Engineer: The target is a ubiquitin-like domain-containing protein from Pentapetalae: MCNAMKVVVQNLTGTLFYIQVDNDATVEDLKKEIEAQQKLPCDRLILALHVDYRPLKKIEEEKASLIDCGVQDGSHLYLFFNPIDDDFKDHFMLTWPDFHLD

The starting design is an 85-residue minibinder: SPPSPYYLIYYREENKDGSETILEIPLSKNEIIAFPFVFKDNILVGEKPVTVDELKKMFGGLSDEELVEKLEKIAKKQGVLFPQQ

In silico complex, binder last:
């Protein structure tokens, strides 16, 4: 019997939910489970891992196992979304300030 | 704490130094607050809340009403709706 892990997934505005996956699950598997449970578009999901006192780290490698990314039972994952790229041309008037100040 | 938003709008930009900025814009009836998150090598390195006035400038100097209309249109096309209680 495979052991499962339960992770906490939240956005930064406070919405929080739990997802259970097999311990050998990949990042892709987690995103698909989030879509199935929460009806969020899995192809737009960006996940970032919170580890203790370290800055958030995005998890981009879809085929990587969650454990290899440092995800374990009880881990906290923060959720962001990619925009729909084709609609970005309707937003070309956005002038983004330079947030790189160092 | 602010109320949960009805829509979340996302904007993403690759900066010249190879870092990425993800802007999260919660849209609710009573307020607009934008949260930029800057990632370098997938590590969060910076964040600075964006005021409404700064956001208006980013959209080319919109009025409050024009900003709300613009954000509502974007939210309907690409916003992510979270269920509310």

Where do they meet?

Analyst: Binder aromatics gather around the target's strand residues Phe80 and Phe81. The binder also pairs backbones with the target loop at Leu56 and Lys58, and surrounds Trp96 and Phe99 in the target's tail. Every structure and outcome here reflects a prediction model's view of the interface, not a laboratory measurement.

Engineer: Which way does predicted affinity move with glutamine in place of the binder's Phe39?

Analyst: Downward. Phe39, on strand 3, lies against target Lys58 and Phe80, whereas the variant has no reliable pose. A polar amide probably cannot replace the ring's broad nonpolar face.

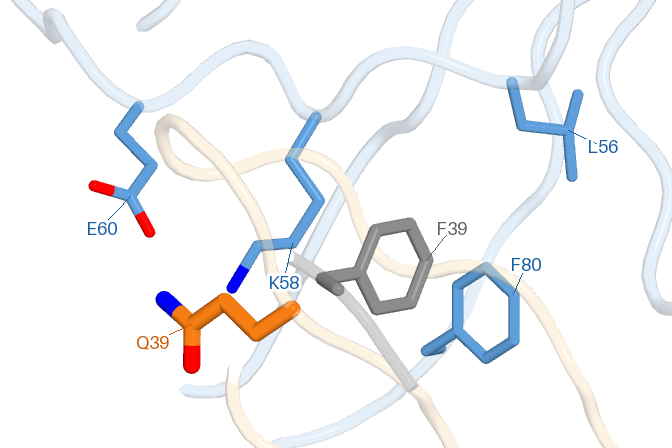
Glutamine (orange) in place of Phe39 (gray), overlaid on the earlier pose, with target Leu56, Lys58, Glu60 and Phe80 in blue. Throughout, dashed lines are the polar contacts of just the one model drawn; the discussion ignores those that don't recur across predictions.

Engineer: Would glutamate in place of Leu23 leave binding unaffected?

Analyst: No, binding is predicted to drop. Leu23, on strand 2, touches target Trp96, and the variant cannot be placed confidently. A charge likely suits that indole neighborhood poorly.

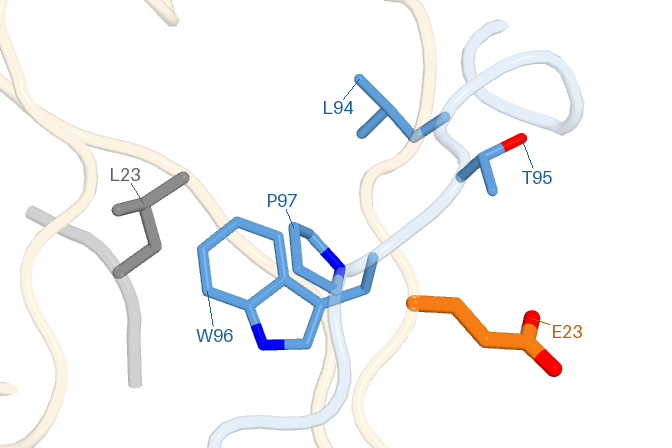
Glutamate in place of Leu23, overlaid near target Leu94, Trp96 and Pro97.

Engineer: Tighter or looser with leucine in place of Asn42?

Analyst: Looser, as modelled. This loop asparagine shares a backbone hydrogen bond with target Lys58 and rests against both it and Glu60. Leucine is similar in size but nonpolar, and leaves the docking uncertain.

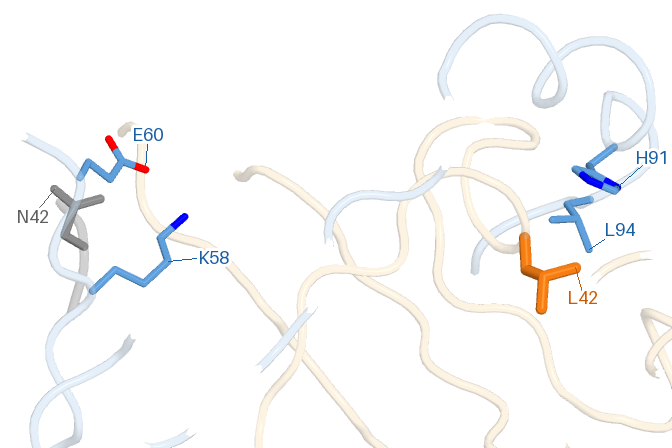
Leucine in place of Asn42, overlaid near target Lys58 and Glu60.

Engineer: Where does affinity go with alanine in place of Asn42?

Analyst: Downward in the prediction, again without a settled pose. Alanine is small, so crowding alone seems an unlikely explanation at this position.

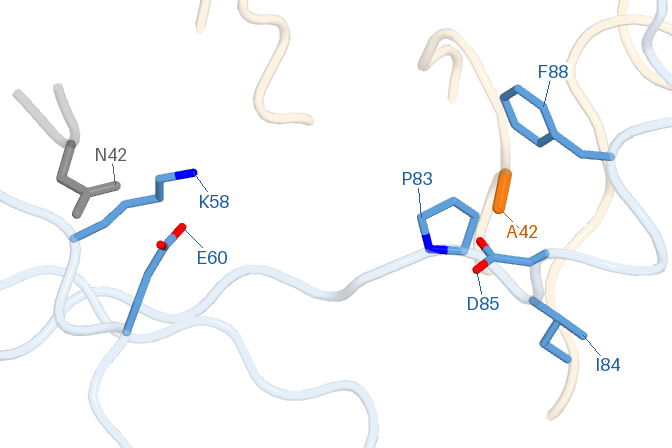
Alanine in place of Asn42, overlaid near target Lys58 and Glu60.

Engineer: Is binding indifferent to tryptophan in place of Asn42?

Analyst: No, computed binding falls, and no dependable arrangement emerges. Small, medium and large replacements all lose, suggesting that asparagine's polarity or its ease in forming turns supports the pairing with target Lys58.

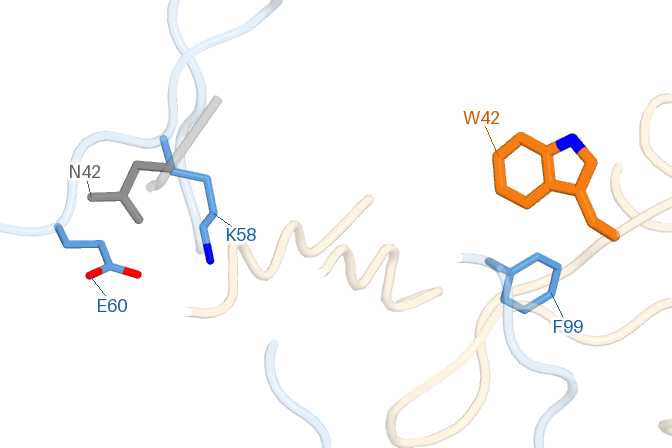
Tryptophan in place of Asn42, overlaid near target Lys58, Glu60 and Phe99.

Engineer: Tighter or looser with phenylalanine in place of Tyr11?

Analyst: Looser, by prediction. Tyr11, on strand 1, meets target Phe88, Leu94 and Trp96. Only a hydroxyl is removed, yet the placement becomes unreliable. Those contacts don't explain why.

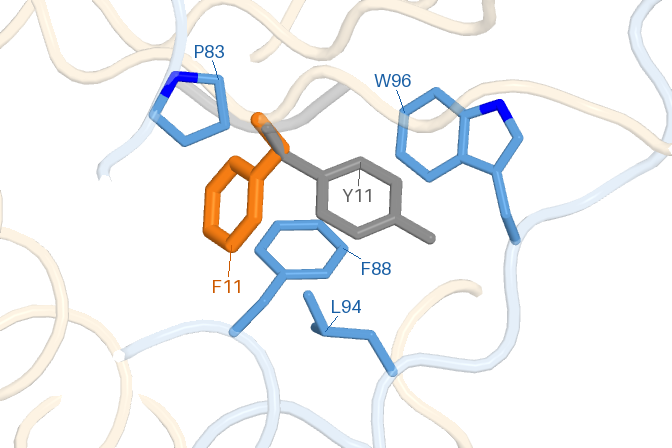
Phenylalanine in place of Tyr11, overlaid near target Phe88, Leu94 and Trp96.

Engineer: Which direction with histidine in place of Tyr10?

Analyst: Predicted affinity goes down. Tyr10, on strand 1, covers target Phe80 and Phe81, while the variant's pose is doubtful. A smaller, more polar ring probably matches that hydrophobic patch less well.

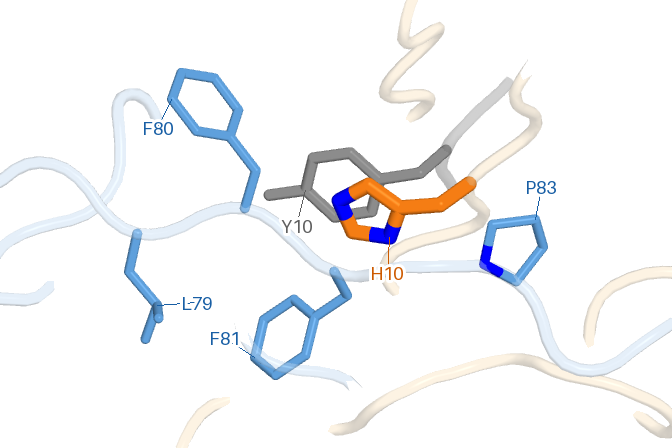
Histidine in place of Tyr10, with target Leu79, Phe80, Phe81 and Pro83.

Engineer: Does binding stay put with aspartate in place of Glu13, isoleucine in place of Leu23, tyrosine in place of Phe37 and valine in place of Gln78?

Analyst: No, it is expected to weaken. Originally, Glu13 and Leu23 touch target Trp96, Phe37 meets target Leu12 and Phe80, and Gln78 hydrogen-bonds to target Arg44 and Ile84. The variant has no trustworthy pose, and no single mutation can be blamed.

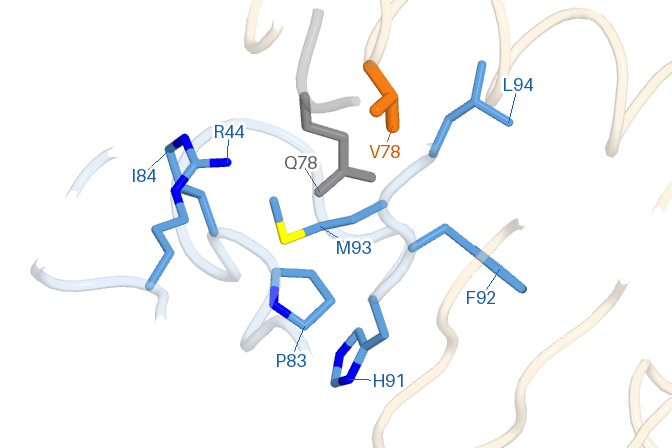
Valine in place of Gln78, with target Arg44, Pro83 and Ile84.

Engineer: Stronger or weaker with glutamine in place of Asp17?

Analyst: Weaker, as computed. This loop aspartate has no lasting contact with the target, so contacts don't account for the loss or the variant's uncertain docking.

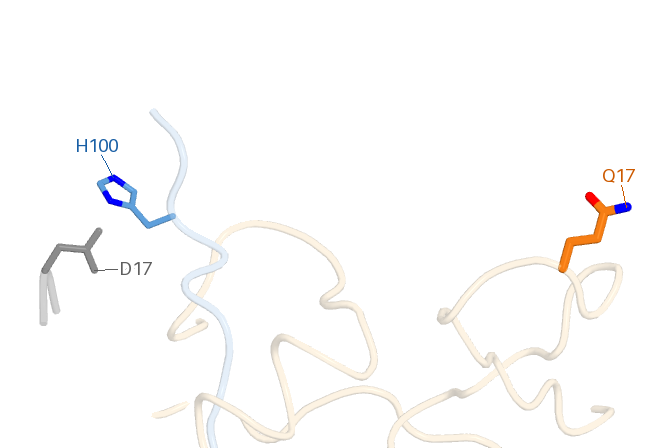
Glutamine in place of Asp17, overlaid near target His100.

Engineer: How does affinity move with histidine in place of Lys77?

Analyst: It stays about level in the prediction. Lys77, on helix 2, forms salt bridges with target Asp87 and Asp90. Histidine instead hydrogen-bonds to target Asp86 and leans on target Phe88. Binder Lys73 also reaches that ring, and binder Met58 reaches target Leu94. Gains plausibly offset losses, and the starting design remains the running best.

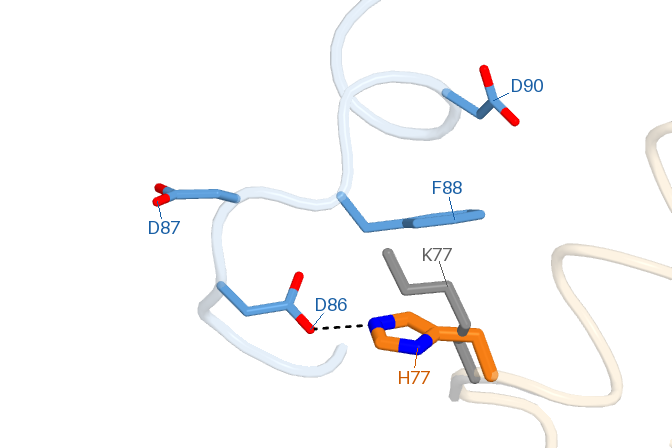
Histidine in place of Lys77, with target Asp86, Asp87, Phe88 and Asp90.

Engineer: Is binding unaffected by glutamate in place of Leu23, leucine in place of Phe37, tyrosine in place of Leu44 and arginine in place of Lys77?

Analyst: No, modelled binding drops. The original residues engage target Trp96, Phe80, the Leu56 backbone and the tail's aspartates, respectively, and the variant's placement is unclear. Glutamate at position 23 already loses alone, so this says little about the other mutations.

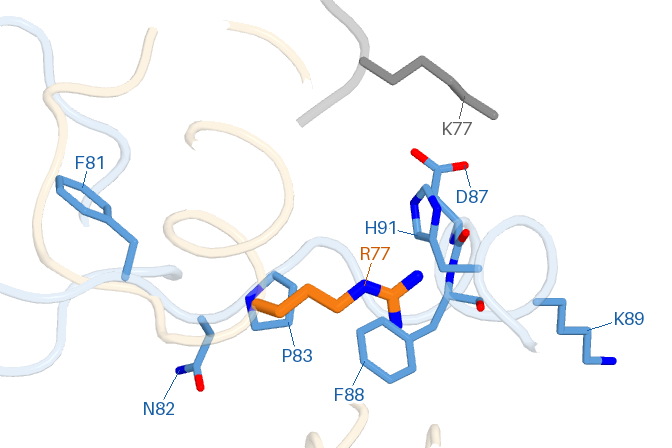
Arginine in place of Lys77, overlaid near target Asp87, Phe88 and Lys89.

Engineer: Tighter or looser with tyrosine in place of Pro5?

Analyst: Neither, really, in the prediction. Neither residue holds a target contact from this loop. Elsewhere, binder Leu8 gains target Thr13, while binder Gln78 loses its packing against target Ile84. The mutation isn't kept.

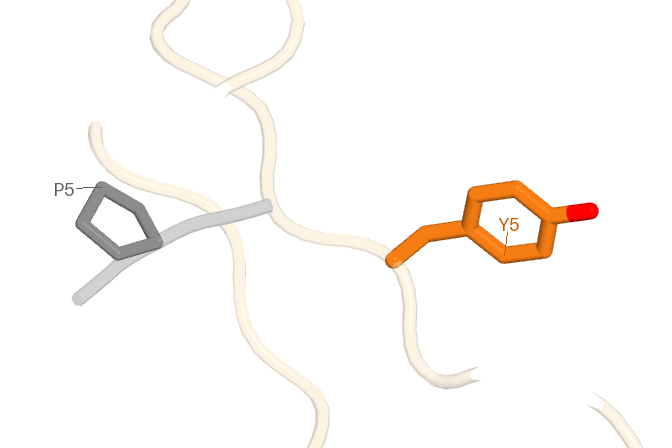
Tyrosine in place of Pro5, with the old binder overlaid on the new pose and no target residue close enough to draw.

Engineer: Which way does affinity go with isoleucine in place of Arg12?

Analyst: Upward, as predicted. Arginine on strand 1 touches target Pro83, and isoleucine keeps that contact while adding target Asn82. Binder Phe35 gains target Leu12, though binder Gln78 stops packing against target Ile84. A compact, branched hydrophobe may suit both the strand and the proline ring better. This variant becomes the running best.

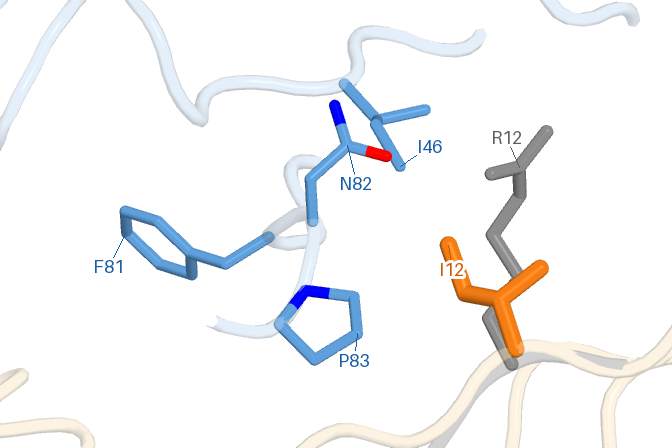
Isoleucine in place of Arg12, with target Ile46, Phe81, Asn82 and Pro83.

Engineer: On that background, would glutamate in place of Leu23 leave binding unchanged?

Analyst: No, predicted binding falls sharply. Leu23 now sits against target Phe92 and Trp96, and glutamate leaves no convincing pose. Losing on both backgrounds suggests that this aromatic patch disfavors a carboxylate.

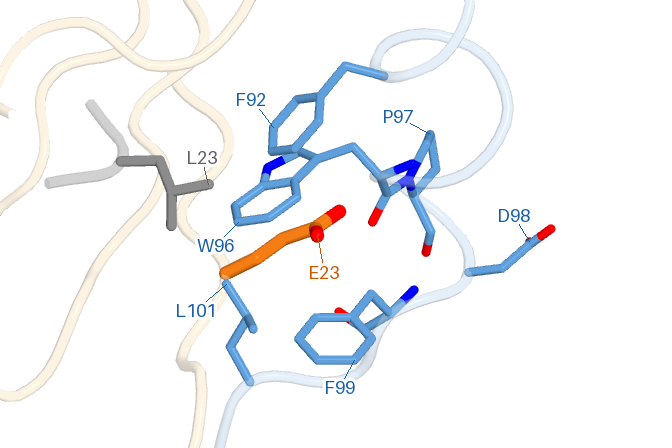
Glutamate in place of Leu23, overlaid near target Phe92, Trp96 and Phe99.

Engineer: Tighter or looser with phenylalanine in place of Tyr11, now alongside Ile12?

Analyst: Much tighter, as modelled. Here tyrosine contacts target Phe88, Lys89 and Phe92, and hydrogen-bonds to that lysine's backbone. Phenylalanine gives up the bond and nestles against target Lys89, Met93 and Trp96. Binder Thr21 gains target Phe99, while binder Met58 pairs backbones with target Thr95 and touches target Pro97.

The same mutation loses alongside Arg12, so its value depends on its neighbor. Perhaps Ile12 favors an arrangement of the target's tail that better accommodates a nonpolar ring. The running best now carries both mutations.

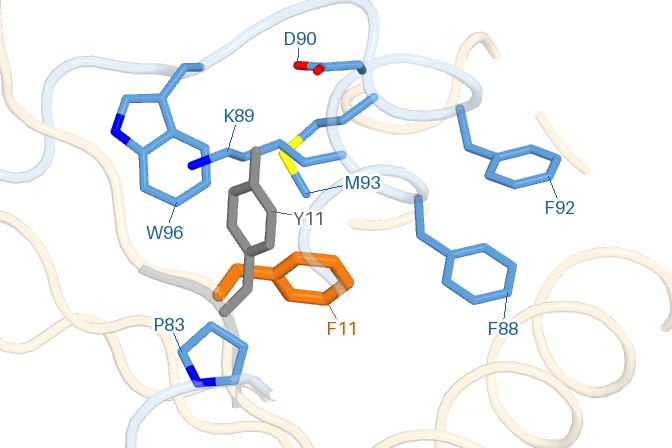
Phenylalanine in place of Tyr11, with target Lys89, Phe92, Met93 and Trp96.

Engineer: Where does affinity move with alanine in place of Pro36, glutamate in place of Ile43, arginine in place of Lys48 and leucine in place of Ile74?

Analyst: Upward in the prediction, and all are kept. Ala36, on strand 3, retains proline's contact with target Phe99. On strand 4, Arg48 meets that ring too, where lysine touches target Leu101. Glu43 gives up target Pro55 but stays against target Lys57, a plausible charge match, though no salt bridge appears. Leu74, on helix 2, loses isoleucine's contact with target Phe88. Binder Val80 gains target Pro41, and binder Asn15 loses a hydrogen bond to target Trp96. No mutation can be credited individually.

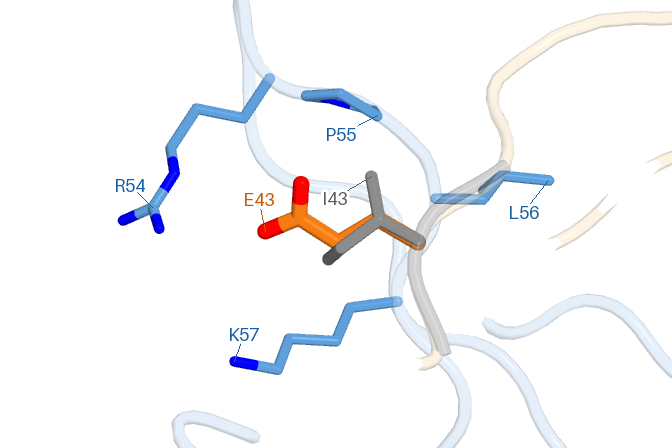
Glutamate in place of Ile43, with target Arg54, Pro55, Leu56 and Lys57.

Engineer: Which design is best overall?

Analyst: That variant, carrying Phe11, Ile12, Ala36, Glu43, Arg48 and Leu74. It has a confidently modelled interface and is predicted to bind far better than the start: SPPSPYYLIYFIEENKDGSETILEIPLSKNEIIAFAFVFKDNELVGERPVTVDELKKMFGGLSDEELVEKLEKLAKKQGVLFPQQ

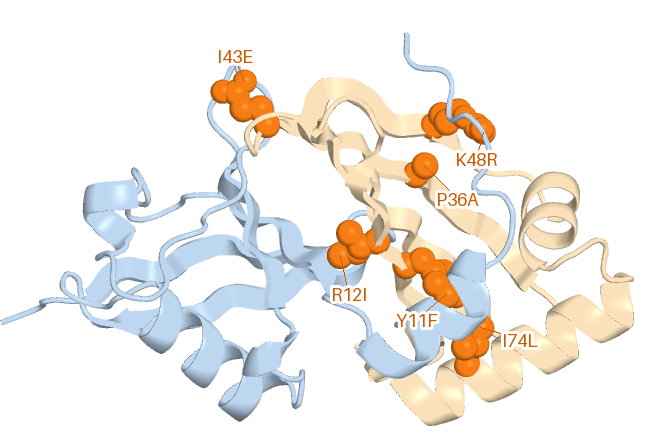
The final complex, with the target pale blue, the binder pale orange and side chains differing from the start as orange spheres.

Engineer: What does this target want from a binder?

Analyst: The predictions favor nonpolar cover for its aromatic patches. Binder Tyr10, Phe37, Phe39 and Phe82 supply rings around target Phe80 and Phe81. Binder Phe11, Leu23 and Met58 meet target Trp96, while binder Ala36, Arg48 and Val50 border target Phe99. Isoleucine suits position 12 beside target Pro83, and phenylalanine at position 11 helps only with that isoleucine present.

Along the edge, the favored design keeps Asn42 and Leu44 paired with the target backbone, and Glu20 in a salt bridge with target Lys58. The salt bridges of binder Lys77 appear replaceable. The predictions discourage glutamate at binder position 23, more polar substitutes for the rings at 10 and 39, nonpolar replacements for Asn42, and assuming that a residue without contacts, such as Asp17, is free to change.